A nanobody against Streptomyces lydicus glyoxalase

A phenylalanine on a strand is the only aromatic residue in the site considered here on glyoxalase from Streptomyces lydicus. Around it lie small hydrophobic side chains, several acidic ones, a loop proline and a stretch of helix carrying both charges. Nothing here is measured in a lab: the structures and the effect of every swap are computed predictions.

Target sequence: MTVLKTYARLWTEDLDRALPLLQQLTGAQLDLRLAFQDVELAALGNFLVIAGPAEERAKYAHASATVVVEDLDDLQTTLKAADATVTTPATAGPTGRFLYARHVDGAEIEYVEWAPELRRRLLGR

Starting nanobody: QVQLVESGGALVQPGGSLRLSCAASGFTSRDYTLRWYRQAPGKEREWVAGMIILTGLTSYEDSVKGRFTISRDDARNTVYLQMNSLKPEDTAVYYCNVLSDDSYWGQGTQVTVSS

Structure prediction before any mutation:
Amino acid sequence: MTVLKTYARLWTEDLDRALPLLQQLTGAQLDLRLAFQDVELAALGNFLVIAGPAEERAKYAHASATVVVEDLDDLQTTLKAADATVTTPATAGPTGRFLYARHVDGAEIEYVEWAPELRRRLLGR
Amino acid sequence: QVQLVESGGALVQPGGSLRLSCAASGFTSRDYTLRWYRQAPGKEREWVAGMIILTGLTSYEDSVKGRFTISRDDARNTVYLQMNSLKPEDTAVYYCNVLSDDSYWGQGTQVTVSS
């Protein structure tokens, strides 16, 4: 099981307002930008920015990070062995499959397995 | 370089059907979102439906659920909006929009639902 990328989550009303500072601070190019339902998502450096009306973005505020892993099934096995709780079972999402889990110490994290096409574009493998 | 071309707008009677097309070109990957918006005279442009091209996930505004269906033809790089059970309230200019590194808009196609 391998962690491929970790994103700290940020929440904002407007991506176009939020992204310029993050671009300046990271020196990075945008990894992706997608619309999903009533939110827009942008991944830049080690930030995942979730933008939309307050009610909509609040649905994502329970988790502090998004962690991309090589294999979500292997990750879930590791999490269960460590007594973490899967709070949202694995399902299809905007970039591949995802689940949410709360660790024993209370941290809640989104774990993502990217679709193969996206993984190849962003990581070259 | 990125180009979006809508087509299919027409005058139809209430209860009729219409299929809009959006041909998208100039994209180097499939990790973008294609959306349909509409704007009626004197109103703000409103979101109607969307598809995340990479995964095929779709979503719809409540007033069109069950009547409109978004689909795609990957061979033609084209996304469709099938509009059934059309009502006078659906009268608007319909716009294709793509969100990727930036937001891209087509020029719109007129749909008129009237007797």

Residues are numbered sequentially along each chain, not by an antibody scheme. At the start, the binder's T33 and R35 in CDR1 and L99 in CDR3 meet the target segment from R33 to E40. In CDR2, I52 and L57 share the target's phenylalanine, F36, while L54 rests against target A115, E117 and L118. Binder R30 and D31 form salt bridges to the helix residues E117 and R121, respectively. Each design makes one swap in the incumbent, the best design so far, and is compared with it.

S103→R, in CDR3, reduces predicted binding. The serine has no consistent contact with the target, yet with arginine the nanobody can no longer be placed reliably. The contacts do not explain the loss, and serine stays.

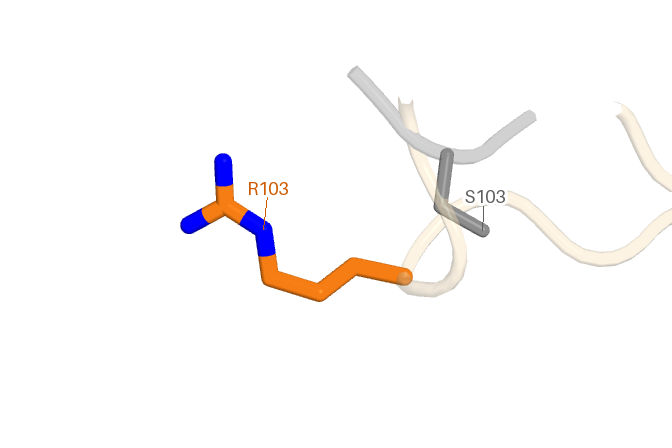
S103→R overlaid on the incumbent's pose, with the old side chain gray, the new one orange, and no target residue (blue in other close-ups) near enough to draw. In every panel, a dashed line is a polar contact in that particular model; the description keeps to bonds found in a majority of the models.

R35→F, in CDR1, gives a poorer predicted binder. The arginine lies against target A35 and forms a salt bridge with E40, whereas the phenylalanine design has no convincing binding mode. A ring offers packing surface but cannot pair with a carboxylate, which may account for part of the loss.

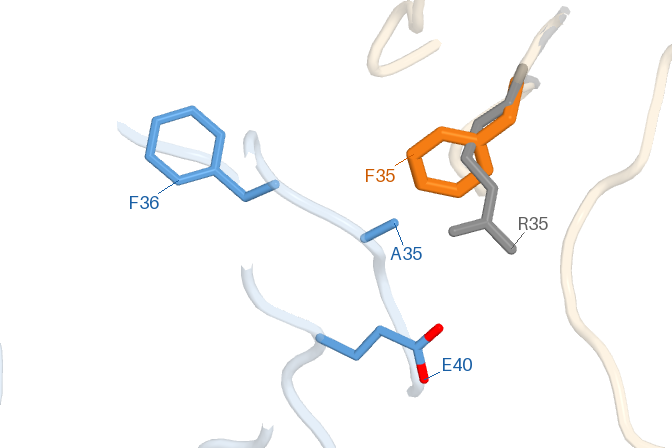
R35→F overlaid on the incumbent's pose, with target A35, F36 and E40.

With D31→P, also in CDR1, predicted affinity falls. The binder's aspartate pairs with R121 on the target helix, and with proline the arrangement of the complex becomes uncertain. Proline both removes the charge and restricts the loop's backbone, and either change could be responsible.

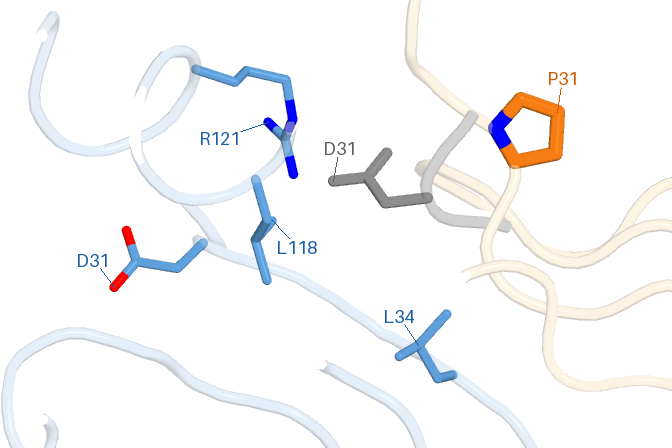
Binder D31→P overlaid on the incumbent's pose, with the target's own D31, L34, L118 and R121.

S59→D, in CDR2, leaves predicted binding essentially unchanged. Serine only grazes Q37 in a target loop, and aspartate does the same. The position seems too peripheral for the added charge to matter, and the swap is not carried forward.

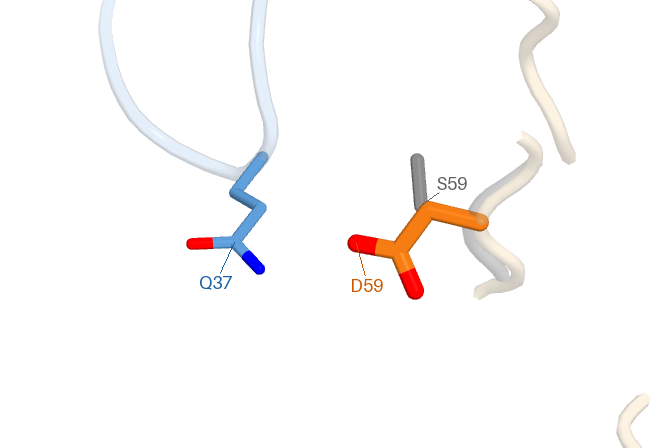
S59→D beside target Q37.

The predicted effect of R35→K is negative. Lysine keeps the positive charge that arginine presents to target E40, but the design does not settle into a dependable pose. Charge alone therefore looks insufficient. Arginine reaches farther and ends in a flat group that can donate several hydrogen bonds, and the fit against target A35 and E40 may need those features.

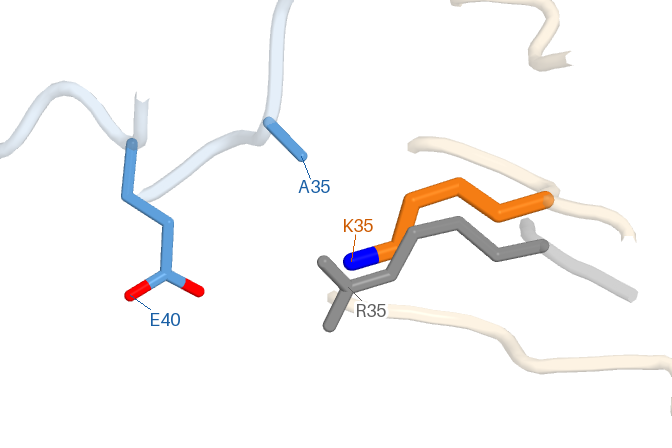
R35→K with target A35 and E40.

I52→N, in CDR2, is expected to hurt. Isoleucine sits against target F36 and P94, both nonpolar, and with asparagine the binder's placement is unclear. A polar amide is probably a poor match for this patch, where it would give up water without finding good hydrogen-bond partners.

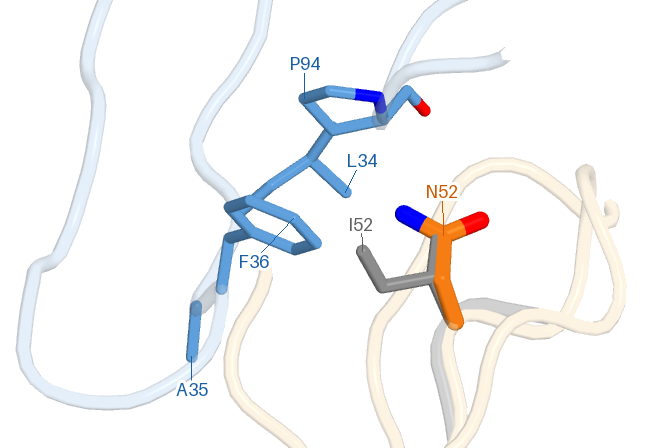
I52→N overlaid on the incumbent's pose, with target L34, A35, F36 and P94.

R35→Q lowers predicted affinity. Glutamine can donate hydrogen bonds, but it is neutral and shorter than arginine, so it cannot reproduce the salt bridge to target E40. The modelled complex is too uncertain to show whether the contact with target A35 survives.

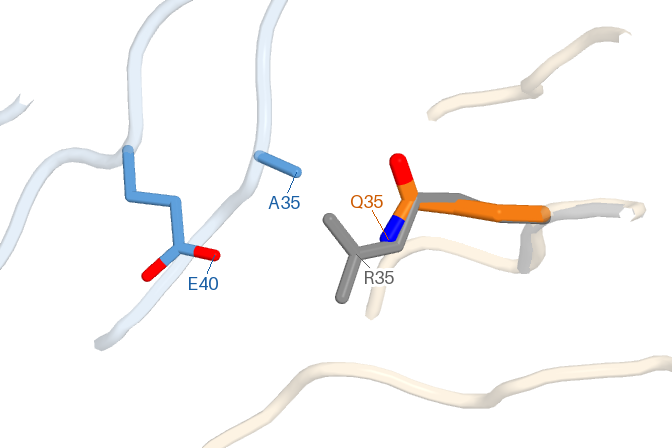
R35→Q overlaid on the incumbent's pose, with target A35 and E40.

I52→L makes a poorer predicted binder. Where isoleucine has defined contacts with target F36 and P94, leucine yields no trustworthy arrangement. The two have the same size and similar hydrophobicity, so shape appears to matter here too, perhaps through isoleucine's branch next to the backbone.

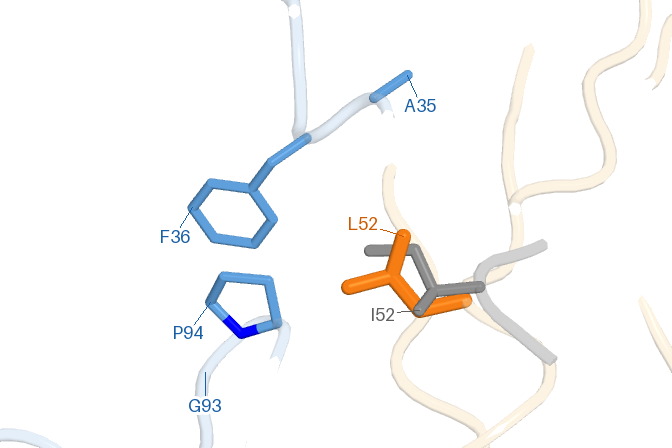
I52→L with target A35, F36, G93 and P94.

Predicted binding is reduced by L57→M, in CDR2. Leucine lies against target F36 and G93, and the methionine design cannot be docked with confidence. Methionine is also nonpolar, but its flexible, unbranched chain may offer a less definite surface to pack against. The starting nanobody is still the incumbent.

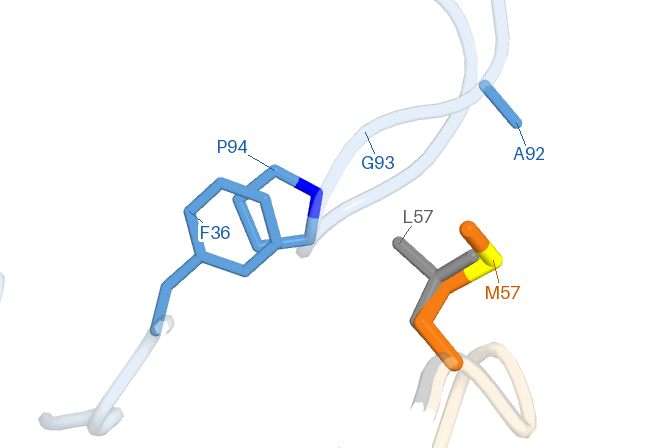
L57→M overlaid on the incumbent's pose, with target F36, A92, G93 and P94.

With L57→F, predicted affinity rises sharply. Phenylalanine keeps leucine's contacts with target F36 and G93 and adds A92 and P94. A broad, rigid ring plausibly suits a surface made of another aromatic ring, a proline and two residues small enough to leave the backbone accessible. The interface also shifts elsewhere: binder R35 gains a hydrogen bond to the backbone of target Q37, and the binder's framework Y37 now lies against target D38 and hydrogen-bonds to it, while binder L54 loses contact with target L118. This design becomes the incumbent.

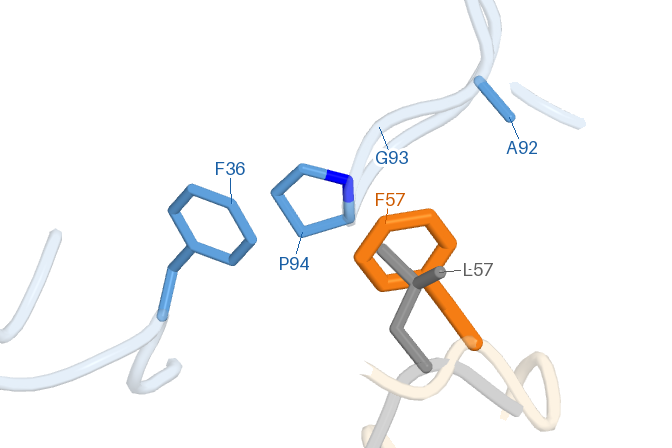
L57→F with target F36, A92, G93 and P94.

R35→H, made with F57 in place, has a strongly negative predicted effect. The arginine now serves three target partners, packing against A35, hydrogen-bonding to the Q37 backbone and pairing with E40. With histidine no reliable complex emerges. Being shorter and mostly uncharged at neutral pH, it is unlikely to span the same partners.

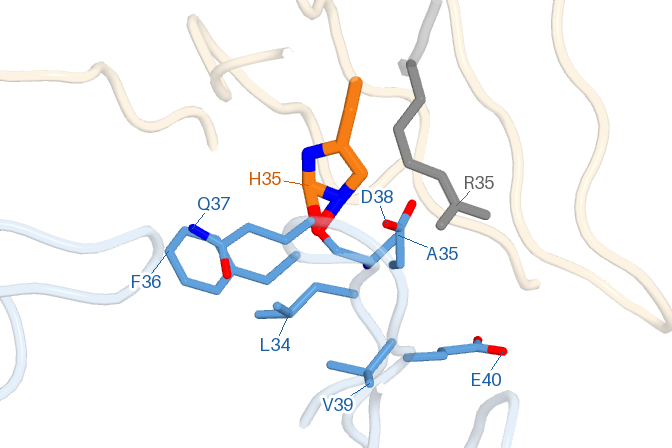
R35→H with the target segment from L34 to E40.

F57→S gives a much poorer predicted binder. The ring covers target F36, A92, G93 and P94, and without it the binding mode is in doubt. Small, polar serine presumably leaves most of that surface bare, consistent with the patch preferring a large, flat, nonpolar partner.

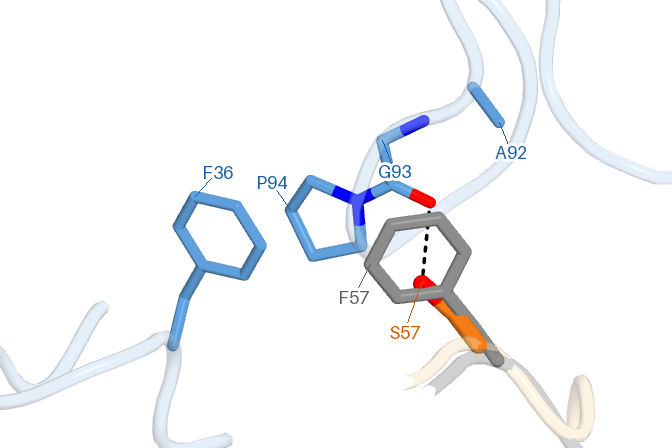
F57→S with target F36, A92, G93 and P94.

R35→K, this time in the F57 background, greatly reduces predicted binding. Arginine's contacts with target A35, Q37 and E40 give way to an uncertain placement. A single amino group may be unable to serve the Q37 backbone and the E40 carboxylate together, and the wider packing at binder position 57 does not make up for it.

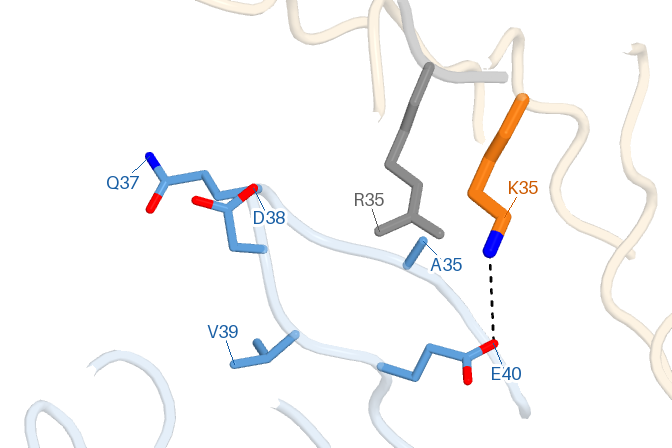
R35→K with target A35, Q37, D38, V39 and E40.

After D102→N, in CDR3, predicted binding is about the same. The aspartate sits near target D16, a like charge, while asparagine has no lasting contact with the target. Removing the possible repulsion brings no evident benefit, which suggests that it is weak, perhaps because solvent screens it. The incumbent keeps D102.

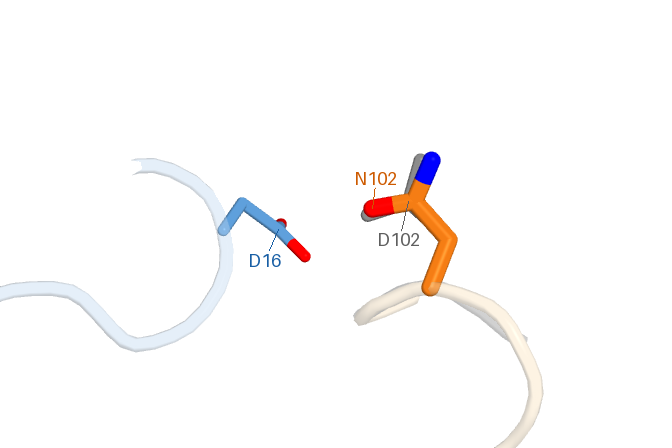
D102→N with target D16.

R35→E is expected to hurt badly. It replaces the salt-bridge partner of target E40 with another negative charge, in a region that also holds target D38, and the pose becomes unreliable. Repulsion is a reasonable contributor, but histidine and lysine also fare far worse in this background, so losing arginine's particular contacts may be explanation enough.

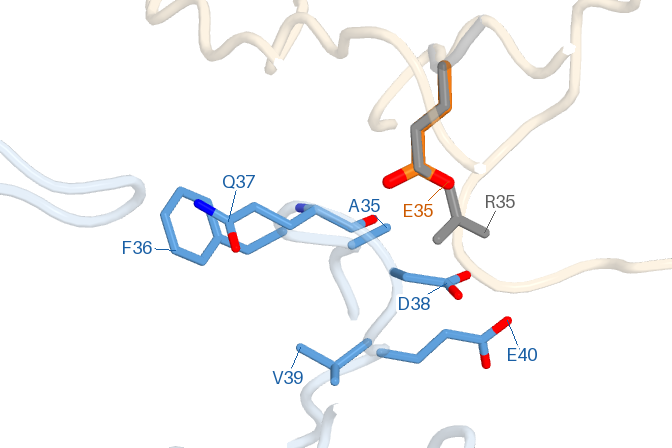
R35→E overlaid on the incumbent's pose, with the target segment from A35 to E40.

L54→P, in CDR2, lowers predicted affinity. In the incumbent, leucine only brushes E117 and R121 on the target helix, and proline makes no steady contact at all. Such light contacts hardly explain the drop on their own; proline may also disturb the loop between binder I52 and F57.

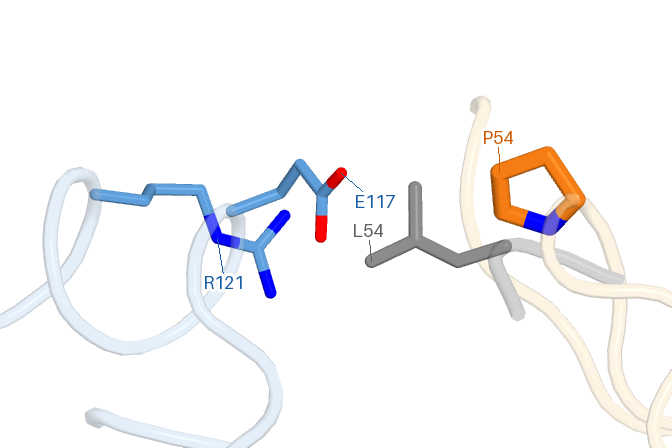
L54→P with target E117 and R121.

L99→V, in CDR3, improves predicted binding. Valine touches the same target strand residues as leucine: R33, L34, A35 and E40. The differences lie elsewhere, as binder S103 gains a hydrogen bond to target E40 and binder L54 regains its contact with target L118. The smaller side chain may let the nanobody seat more closely. This design, carrying both F57 and V99, becomes the incumbent.

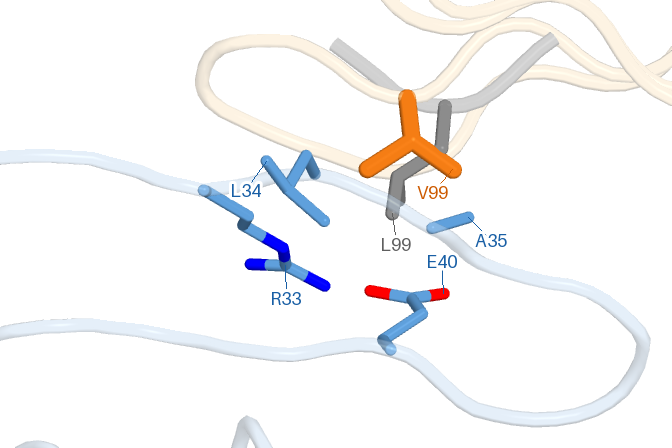
L99→V with target R33, L34, A35 and E40.

The predicted effect of V99→I is negative. Isoleucine still meets target R33, L34, A35 and E40, but E40 loses both its salt bridge with binder R35 and its hydrogen bond with binder S103. Since isoleucine shares valine's branching, and both it and leucine are one carbon larger, the likeliest reading is that extra bulk here interferes with the polar contacts around E40. Valine stays.

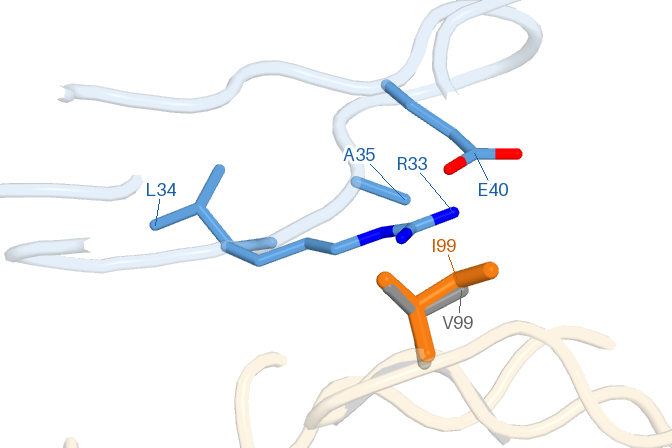
V99→I with target R33, L34, A35 and E40.

The best design overall is L57→F/L99→V, a far better predicted binder than the starting nanobody, with a confidently modelled interface.

Final nanobody: QVQLVESGGALVQPGGSLRLSCAASGFTSRDYTLRWYRQAPGKEREWVAGMIILTGFTSYEDSVKGRFTISRDDARNTVYLQMNSLKPEDTAVYYCNVVSDDSYWGQGTQVTVSS

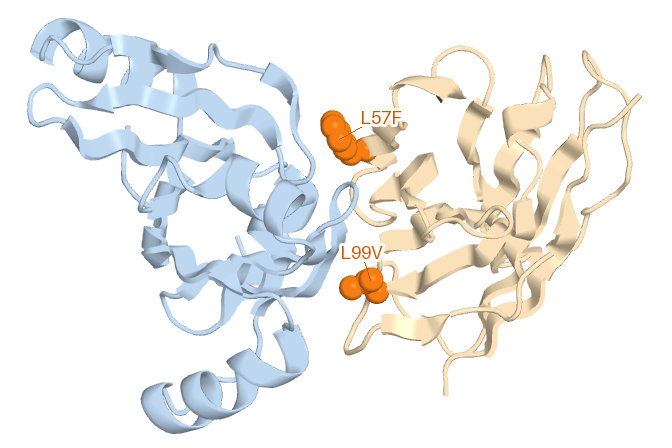
The whole L57→F/L99→V complex, with the target pale blue, the binder pale orange and the side chains that differ from the start as orange spheres.

The predictions favor a binder that combines polar contacts around target E40 with shaped nonpolar packing around target F36 and P94. On the polar side, they favor arginine at binder position 35, reaching target A35, the Q37 backbone and E40. Beside it they favor a compact valine at 99, which appears to leave room for binder S103 to reach E40 as well. On the nonpolar side, they favor phenylalanine at 57, covering target F36 and A92 to P94, and isoleucine at 52, against P94.

Around this core, binder D31 pairs with target R121, and binder L54 lies against target E117 and L118. Binder T33 hydrogen-bonds to the backbone of target A35, binder T55 meets target E117, and the framework residues Y37 and W47 engage the target loop at Q37 and D38, though no swap tests these supporting positions.

The changes to avoid, as far as the predictions go, are replacing binder R35, even with lysine; asparagine or leucine at 52; a small or flexible side chain at 57; leucine or isoleucine in place of valine at 99; proline at 31 or 54; and arginine at 103. Adding a negative charge at 59 or removing one at 102 makes little predicted difference.